The target is a deazaflavin-dependent oxidoreductase of the nitroreductase family, from Nocardia. Its site combines a strand bearing basic side chains, a largely nonpolar helical face with a glutamate in it, and the surrounding loops.

Target sequence: MAPLFRLRTPRGYGILTTTGRRSGQPRPKCVRVLREGRRAYLVALMPPHITVERPDAVNAWVHNVRADPRVSLKLPDGTHTGIAREITDPAELAAARNLLCDTVVGLDFGECAVHLRGVPSRGKIRDLHAYWFDTGRAVAVDLID

The starting binder has 64 residues and three helices: MTREEAKEIYLDFSSLRVLEMIEEGYSRESIQRFIRNVRRVVRLIDTDEEFLKKFIGDDEELLE

Backbone model:
């Protein structure tokens, strides 16, 4: 377990651990993370062009947050604790979407290359980020540290 | 960050993505396609210097 304990996440990406609503067990989820100080905006990494056959399973992390908002979030600088919430305020949704779509990090080029045809670009990355935001649920985490 | 560190971080994270996709009920075909594309990205990290610069760049080129 030592290598997994010391596993770094890529910059701009993280691992959110929620408490399983039914099982009570820790449930990890890979997320794109946009951090502003002690607040982090998260989206799921939805593969484009794939039909989601089990939407309840894919959205389980959001259902877990609703049931118990206490979470941990592993980031490149370490693991944080926080309080998660779905973003419902239209102004906050717009701000989070703009921040996500305007922010590019190195791994975004990898995700772009994995999912989209042709040479990765900032324009394609914006499209991918918009896709993640628009097809998933946007979650904010207020970090306690 | 070195090329080898970038590959290690990418592969470790991608492995967690595969486990997540299995748990969430993605089809075998979808998971296999994701894995093939991960291999393609690893090859880009190894062979394409322009891609590598963007991938590991914490410099002014990203402007974030």
């Amino acid at each position: 377990m030592a290598p997994l304990f010391r596993l770094r996440t890529p910059r701009g990406y993280g691992i959110l651990t929620t408490t399983g609503r039914r099982s009570g067990q820790p449930r990890p989820k890979c997320v794109r993370v946009l951090r502003e100080g002690r607040r982090a905006y998260l989206v799921a990494l939805m593969p484009p062009h794939i039909t989601v056959e089990r939407p309840d399973a894919v959205n389980a992390w959001v259902h877990n947050v609703r049931a118990d908002p206490r979470v941990s979030l592993k980031l490149p600088d370490g693991t944080h604790t926080g309080i998660a919430r779905e973003i419902t305020d239209p102004a906050e949704l717009a701000a989070a979407r703009n921040l996500l779509c305007d922010t590019v990090v190195g791994l975004d080029f990898g995700e772009c290359a994995v999912h989209l045809r042709g040479v990765p670009s900032r324009g394609k990355i914006r499209d991918l980020h918009a896709y993640w935001f628009d097809t998933g649920r946007a979650v904010a985490v207020d970090l306690i540290d | 960050m070195t090329r080898e560190e970038a590959k290690e971080i990418y592969l470790d994270f991608s492995s967690l993505r595969v486990l997540e996709m299995i748990e969430e009920g993605y089809s075998r075909e979808s998971i296999q396609r994701f894995i093939r594309n991960v291999r393609r990205v690893v090859r880009l990290i190894d062979t394409d210097e322009e891609f590598l610069k963007k991938f590991i760049g914490d410099d002014e080129e990203l402007l974030e």

All structures and binding outcomes here are computed predictions, and none comes from an experiment. Each mutant is built on the best binder so far, called the working design.

The first mutant has aspartate in place of Glu24, glutamate in place of Asn37 and valine in place of Leu62. Glu24 pairs with target Lys29 and touches Ala57 and Val58, Asn37 hydrogen-bonds to the target's Val114 backbone, and Leu62 has no regular partner. Introduced into this binder, the mutations are predicted to be neutral for binding, and they are not kept. The Val114 hydrogen bond goes, but Asp24 preserves the salt bridge and Val62 meets target Asp102, which may compensate.

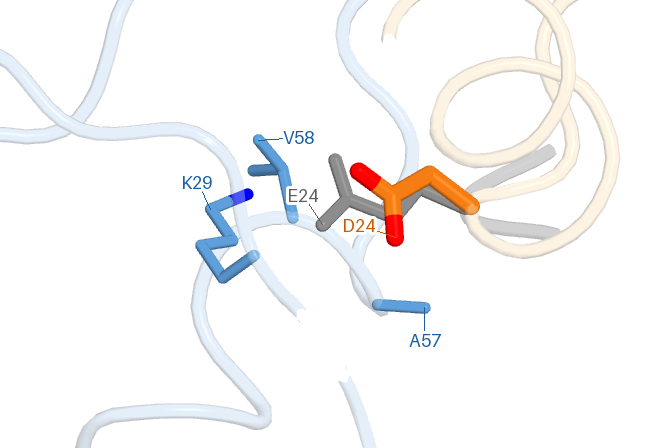
Aspartate (orange) in place of Glu24 (gray), with target Lys29, Ala57 and Val58 (blue). Only one of the repeated predictions is pictured each time, with dashes for its possible hydrogen bonds; only those that persist from model to model count as bonds in the text.

Methionine in place of Phe51 and threonine in place of Phe55 remove rings that rest on target Phe109 and Pro120, and on Leu107 and Gly110, respectively. Against the target, this form is predicted to perform worse than the working design. Met51 finds no lasting contact and Thr55 makes only a backbone hydrogen bond with target Gly106, so lost nonpolar packing is the likely cost.

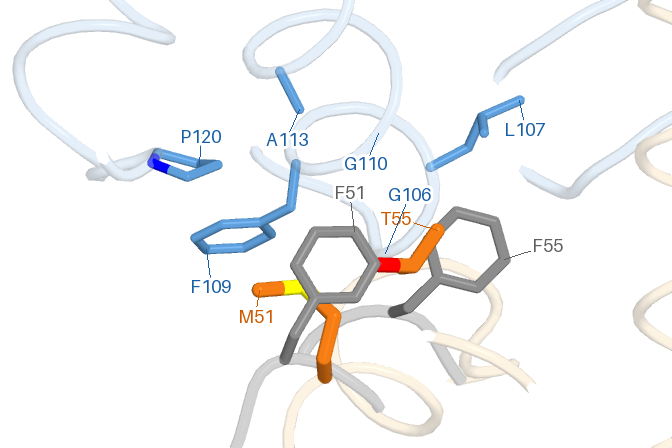
Methionine and threonine in place of Phe51 and Phe55, with target Leu107, Phe109 and Pro120.

Arginine in place of Glu23 comes with methionine in place of Leu44. Glu23 only grazes target Arg27 and Arg54, as Leu44 does Ala113. Relative to the working design, the pair seems in the model to favor complex formation, and both are carried forward. Met44 settles against target Ala113 while Arg23 stays peripheral, which suggests better packing, though neither is tested alone.

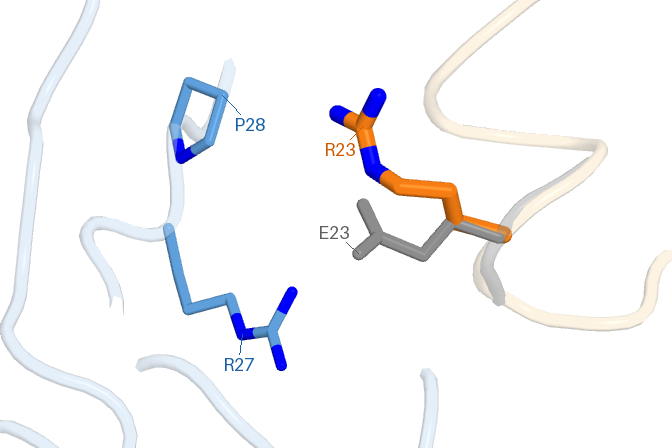
Arginine in place of Glu23, with target Arg27 and Pro28.

Next come histidine in place of Val41, valine in place of Asp59 and glutamine in place of Leu63. Val41 sits against target Ala113, and the others skim the surface near Val104 and Asp102. Compared with the working design, this binder shows a predicted loss of affinity. It shifts position, all three new side chains make only glancing contact, and binder Arg17 loses its hydrogen bond to target Leu45. Histidine may fit poorly against the target helix.

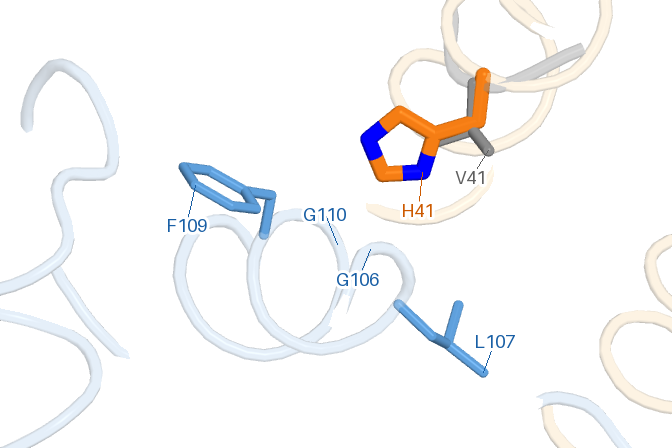
Histidine in place of Val41, the old binder overlaid on the new pose, with target Leu107, Phe109 and Gly110.

Glutamine in place of Arg17 accompanies alanine in place of the loosely engaged Leu62. Arg17 touches target Cys30, bonds to the Leu45 backbone and pairs with Glu111. After these mutations, the computed affinity is lower. Gln17 keeps Cys30 and hydrogen-bonds to Glu111, while Ala62 has no partner. Glutamine is probably too short to reach Leu45, and it cannot form the salt bridge.

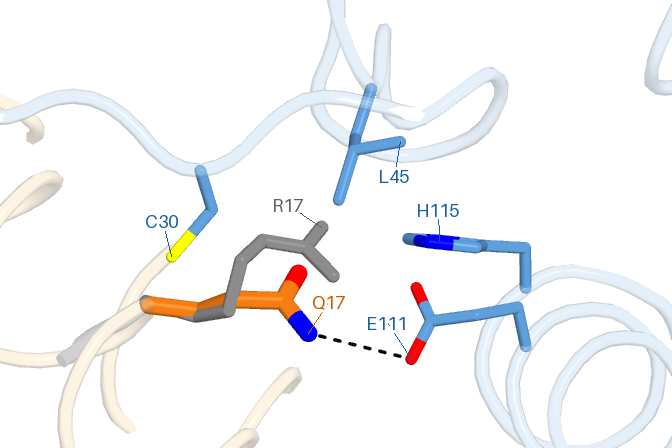
Glutamine in place of Arg17, with target Cys30, Leu45 and Glu111.

Lysine in place of Glu20 changes a residue that pairs with target Lys29 and hydrogen-bonds to the Cys30 backbone. Following this mutation, the binder is expected to bind far less tightly. Lys20 still lies against Lys29, but both polar links are gone, and the like charges presumably repel.

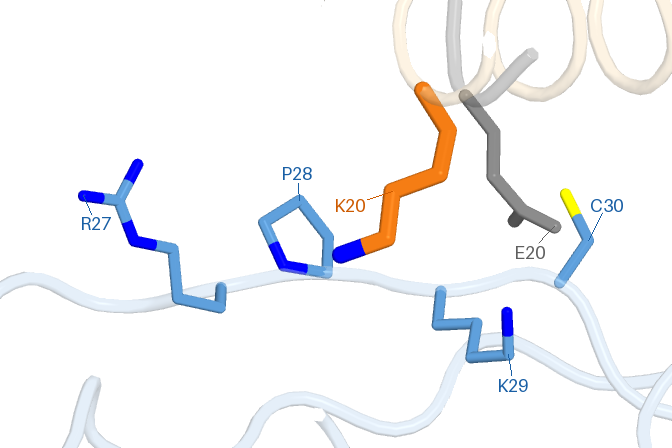
Lysine in place of Glu20, with target Lys29 and Cys30.

Another mutant has lysine in place of both Glu24, also a partner of target Lys29, and Arg33, which brushes target His49. In this binder, the pair is a predicted setback for binding. Lys33 rests on His49, and Lys24 hydrogen-bonds with target Arg54 and Ala57. Its positive charge beside Lys29 probably outweighs these gains, and binder Glu20 also loses its bond to target Cys30.

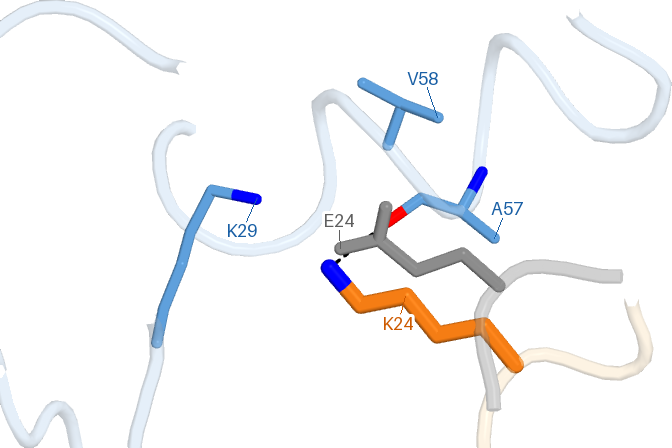
Lysine in place of Glu24, with target Lys29, Ala57 and Val58.

Leucine in place of both Val41 and Lys54 joins methionine in place of Phe55. On the target, Val41 touches Ala113, Lys54 touches Phe109, and Phe55 covers Leu107 and Gly110. This form is modelled to perform worse than the working design. Leu54 and Met55 keep those partners, Leu41 moves to target Gly110 and Val114, and binder Phe13 leaves Leu107. The contacts offer no clear explanation.

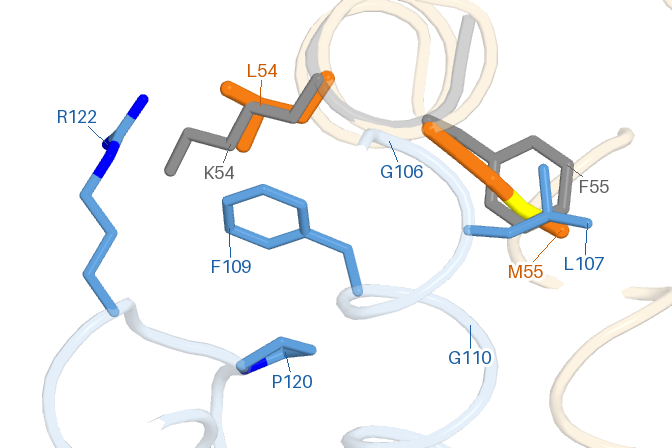
Leucine and methionine in place of Lys54 and Phe55, with target Leu107, Phe109 and Gly110.

Tyrosine in place of Ile9 comes with glutamate in place of Leu62 and histidine in place of Leu63. Ile9 lies on target Arg8 and Pro10, while the leucines hardly reach the target. In the model, these mutations seem to leave complex formation unaffected, and they are set aside. Tyr9 keeps Pro10 and bonds to the target's Arg11 backbone. Glu62 and His63 lack partners, but probably had little to lose.

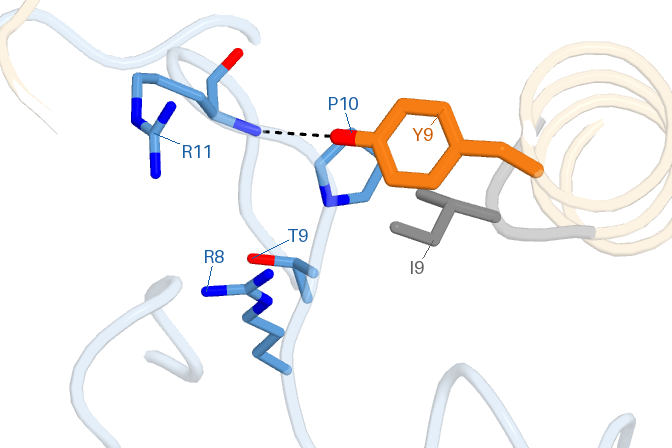
Tyrosine in place of Ile9, with target Arg8, Pro10 and Arg11.

Glutamine in place of Tyr10, which touches target Leu107, is paired with tyrosine in place of Met21, which grazes target Pro47. Compared with the working design, this binder shows essentially no change in predicted affinity, and it is not adopted. Gln10 meets target Gly110 and bonds to Glu111, and Tyr21 leans on Pro47, perhaps just offsetting the lost ring.

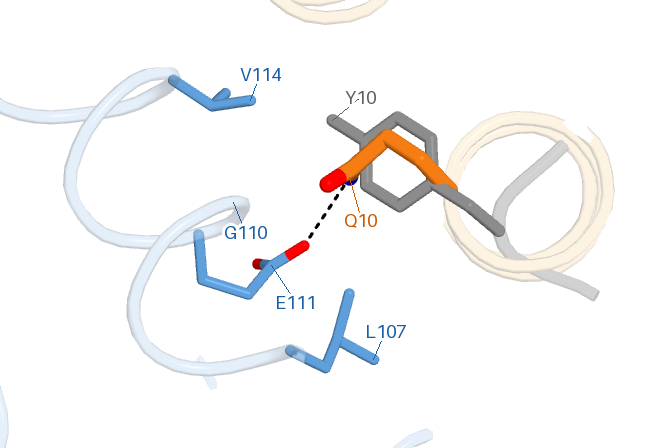
Glutamine in place of Tyr10, with target Leu107, Gly110 and Glu111.

The next mutant has aspartate in place of Glu20, phenylalanine in place of Val38 and glutamine in place of Phe55. On the target, Glu20 holds Lys29 and Cys30, Val38 skims Val114, and Phe55 covers Leu107 and Gly110. After these mutations, the computed affinity is much lower. Asp20 keeps the Cys30 bond without the salt bridge, Phe38 adds no firm contact, and Gln55 touches Leu107 and bonds to the Gly110 backbone. Both the shorter acid and the missing ring may contribute.

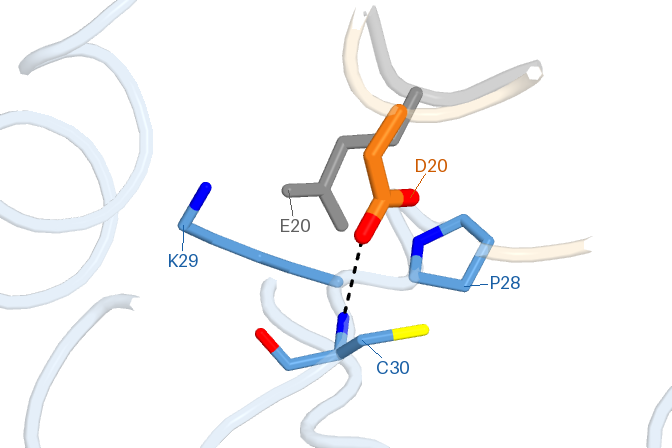
Aspartate in place of Glu20, with target Pro28, Lys29 and Cys30.

Leucine in place of Asp12, which brushes target Ala2, accompanies tyrosine in place of Val41, which sits on target Ala113. Following these mutations, the binder is expected to bind far less tightly. Leu12 reaches target Arg6 and Tyr41 spans Gly110 and Ala113, while binder Phe55 loses Gly110. The large ring may crowd its neighbor, though its effect is not isolated.

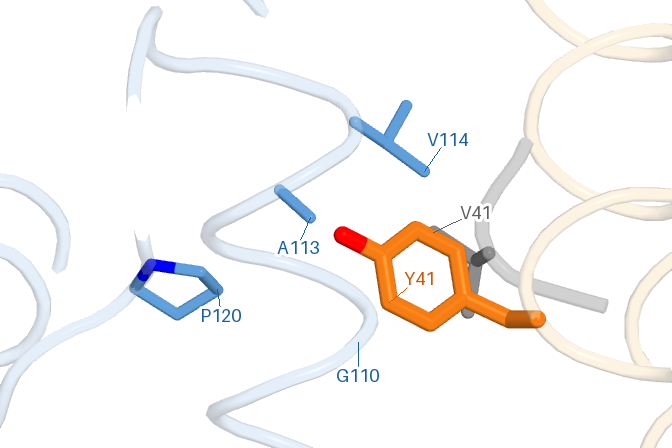
Tyrosine in place of Val41, with target Gly110, Ala113 and Val114.

Histidine in place of Phe13 alters a ring surrounded by the target's Pro10, Tyr13, Cys30, Leu45 and Leu107. Introduced into this binder, it is a predicted improvement for binding, and it enters the working design. His13 retains only target Tyr13 and Leu107 but adds a hydrogen bond to Glu111. Satisfying that carboxylate amid nonpolar neighbors is apparently worth more than the lost packing.

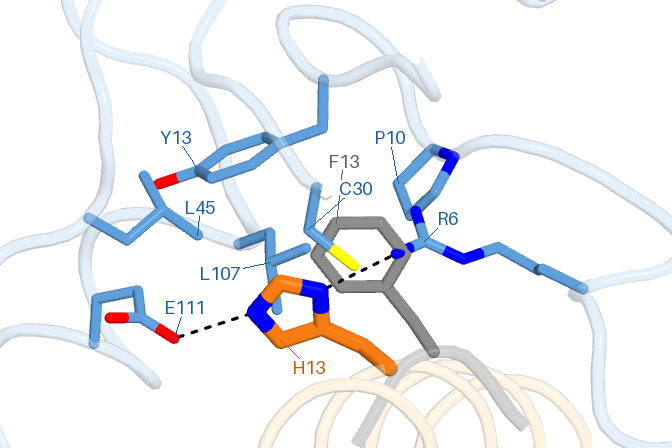
Histidine in place of Phe13, with target Tyr13, Leu107 and Glu111.

Methionine in place of Tyr10 changes a residue now resting on target Gly110. This form is predicted to perform worse than the working design. Met10 keeps that contact, but binder His13 loses target Tyr13, Leu107 and Glu111. Since glutamine at position 10 is tolerated in an earlier mutant with Phe13, the tyrosine may matter chiefly as support for the histidine.

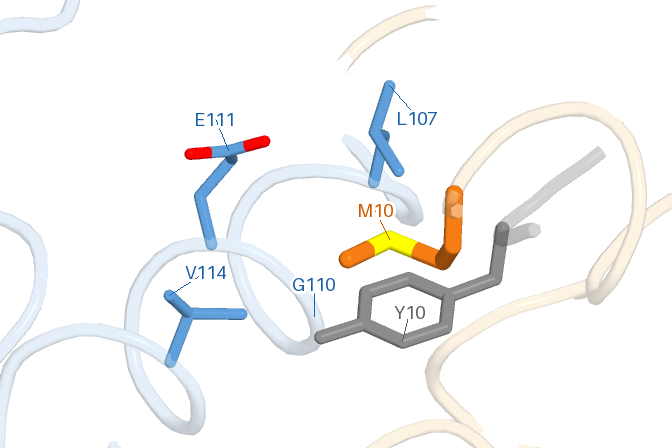
Methionine in place of Tyr10, with target Leu107, Gly110 and Glu111.

Phenylalanine in place of Leu19, which has no regular target partner, comes with alanine in place of Phe55, which covers target Leu107 and Gly110. Relative to the working design, the pair seems in the model to strongly disfavor complex formation. Phe19 finds no partner, Ala55 scarcely reaches the helix, and the binder shifts, with its Tyr10 and His13 losing contacts. The Phe55 ring probably helps set the binder's orientation.

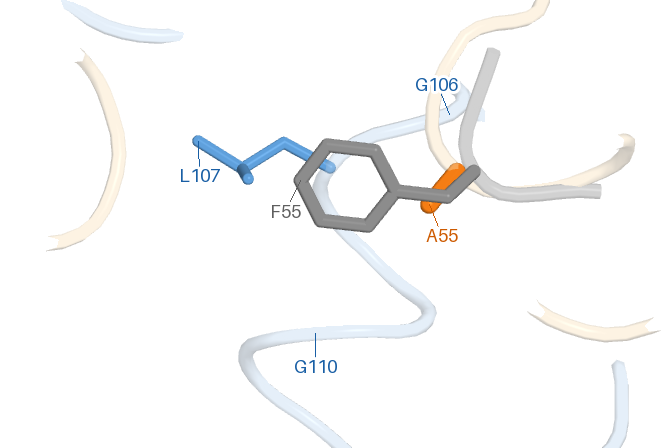
Alanine in place of Phe55, with target Gly106, Leu107 and Gly110.

Glutamate in place of Ile9, which touches target Pro10, is combined with histidine in place of Leu62, which grazes target Asp102. This binder shows about the same predicted affinity as the working design, which stands. Glu9 keeps Pro10 and His62 remains at the fringe, suggesting that both positions are permissive.

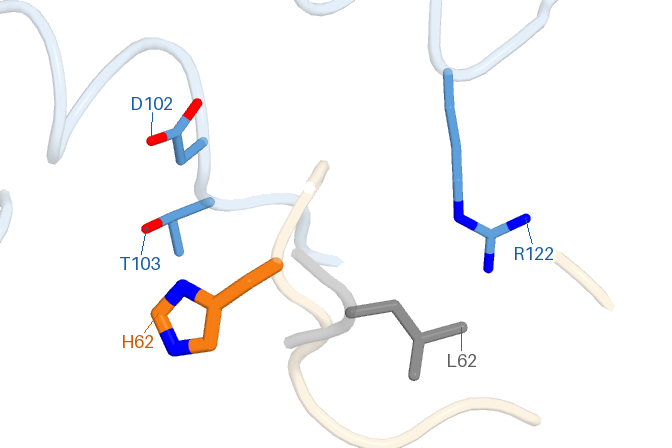
Histidine in place of Leu62, with target Asp102, Thr103 and Arg122.

Histidine in place of Phe34 joins alanine in place of both Asp58 and Leu63. Phe34 touches target Val114 and His115, Asp58 has no partner, and Leu63 now rests on target Asp102. After these mutations, the computed affinity is higher, and all three are kept. His34 retains Val114, Ala63 brushes target Arg11, and Ala58 tucks against target Val105 and Phe109. Trading a charge for a methyl group plausibly suits that nonpolar patch, but no mutation can be credited alone.

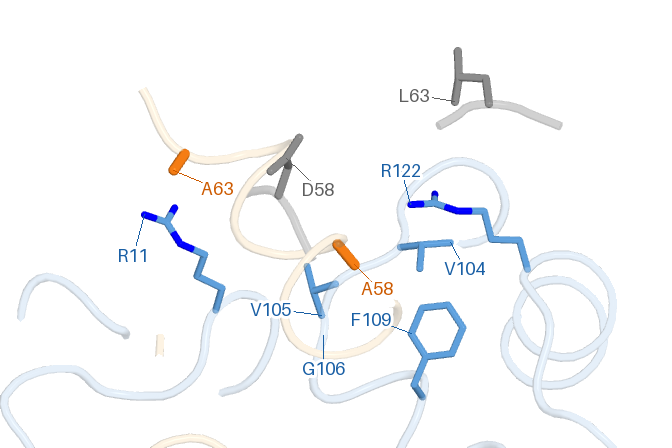
Alanine in place of Asp58 and Leu63, the old binder overlaid on the new pose, with target Arg11, Val105 and Phe109.

The best design overall carries His13, Arg23, His34, Met44, Ala58 and Ala63, and is predicted to bind far better than the starting binder.

Its sequence: MTREEAKEIYLDHSSLRVLEMIREGYSRESIQRHIRNVRRVVRMIDTDEEFLKKFIGADEELAE

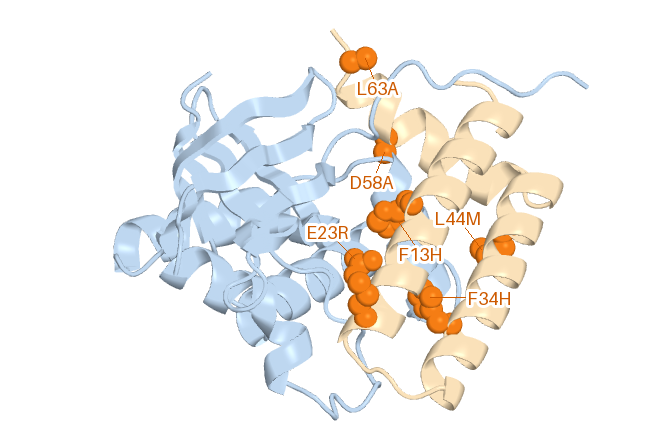
The final complex, with the target pale blue, the binder pale orange and side chains that differ from the start as orange spheres.

For this target, the predictions favor a polar face on the binder's first helix. Acids at positions 20 and 24 pair with target Lys29, with glutamate preferred at 20 and aspartate apparently acceptable at 24. Arginine at 17 reaches the target's Leu45 backbone, and histidine at 13, seemingly supported by tyrosine at 10, bonds to target Glu111.

Against the target's helical face and adjoining loops, they favor closely fitted nonpolar side chains: phenylalanine at binder positions 51 and 55, a compact valine at 41, methionine at 44 and alanine at 58, although this evidence comes from combined mutations. Binder positions 9 and 62 tolerate varied chemistry. The predictions argue against positive charge at 20 or 24, extra bulk at 41, and giving up the ring at 55.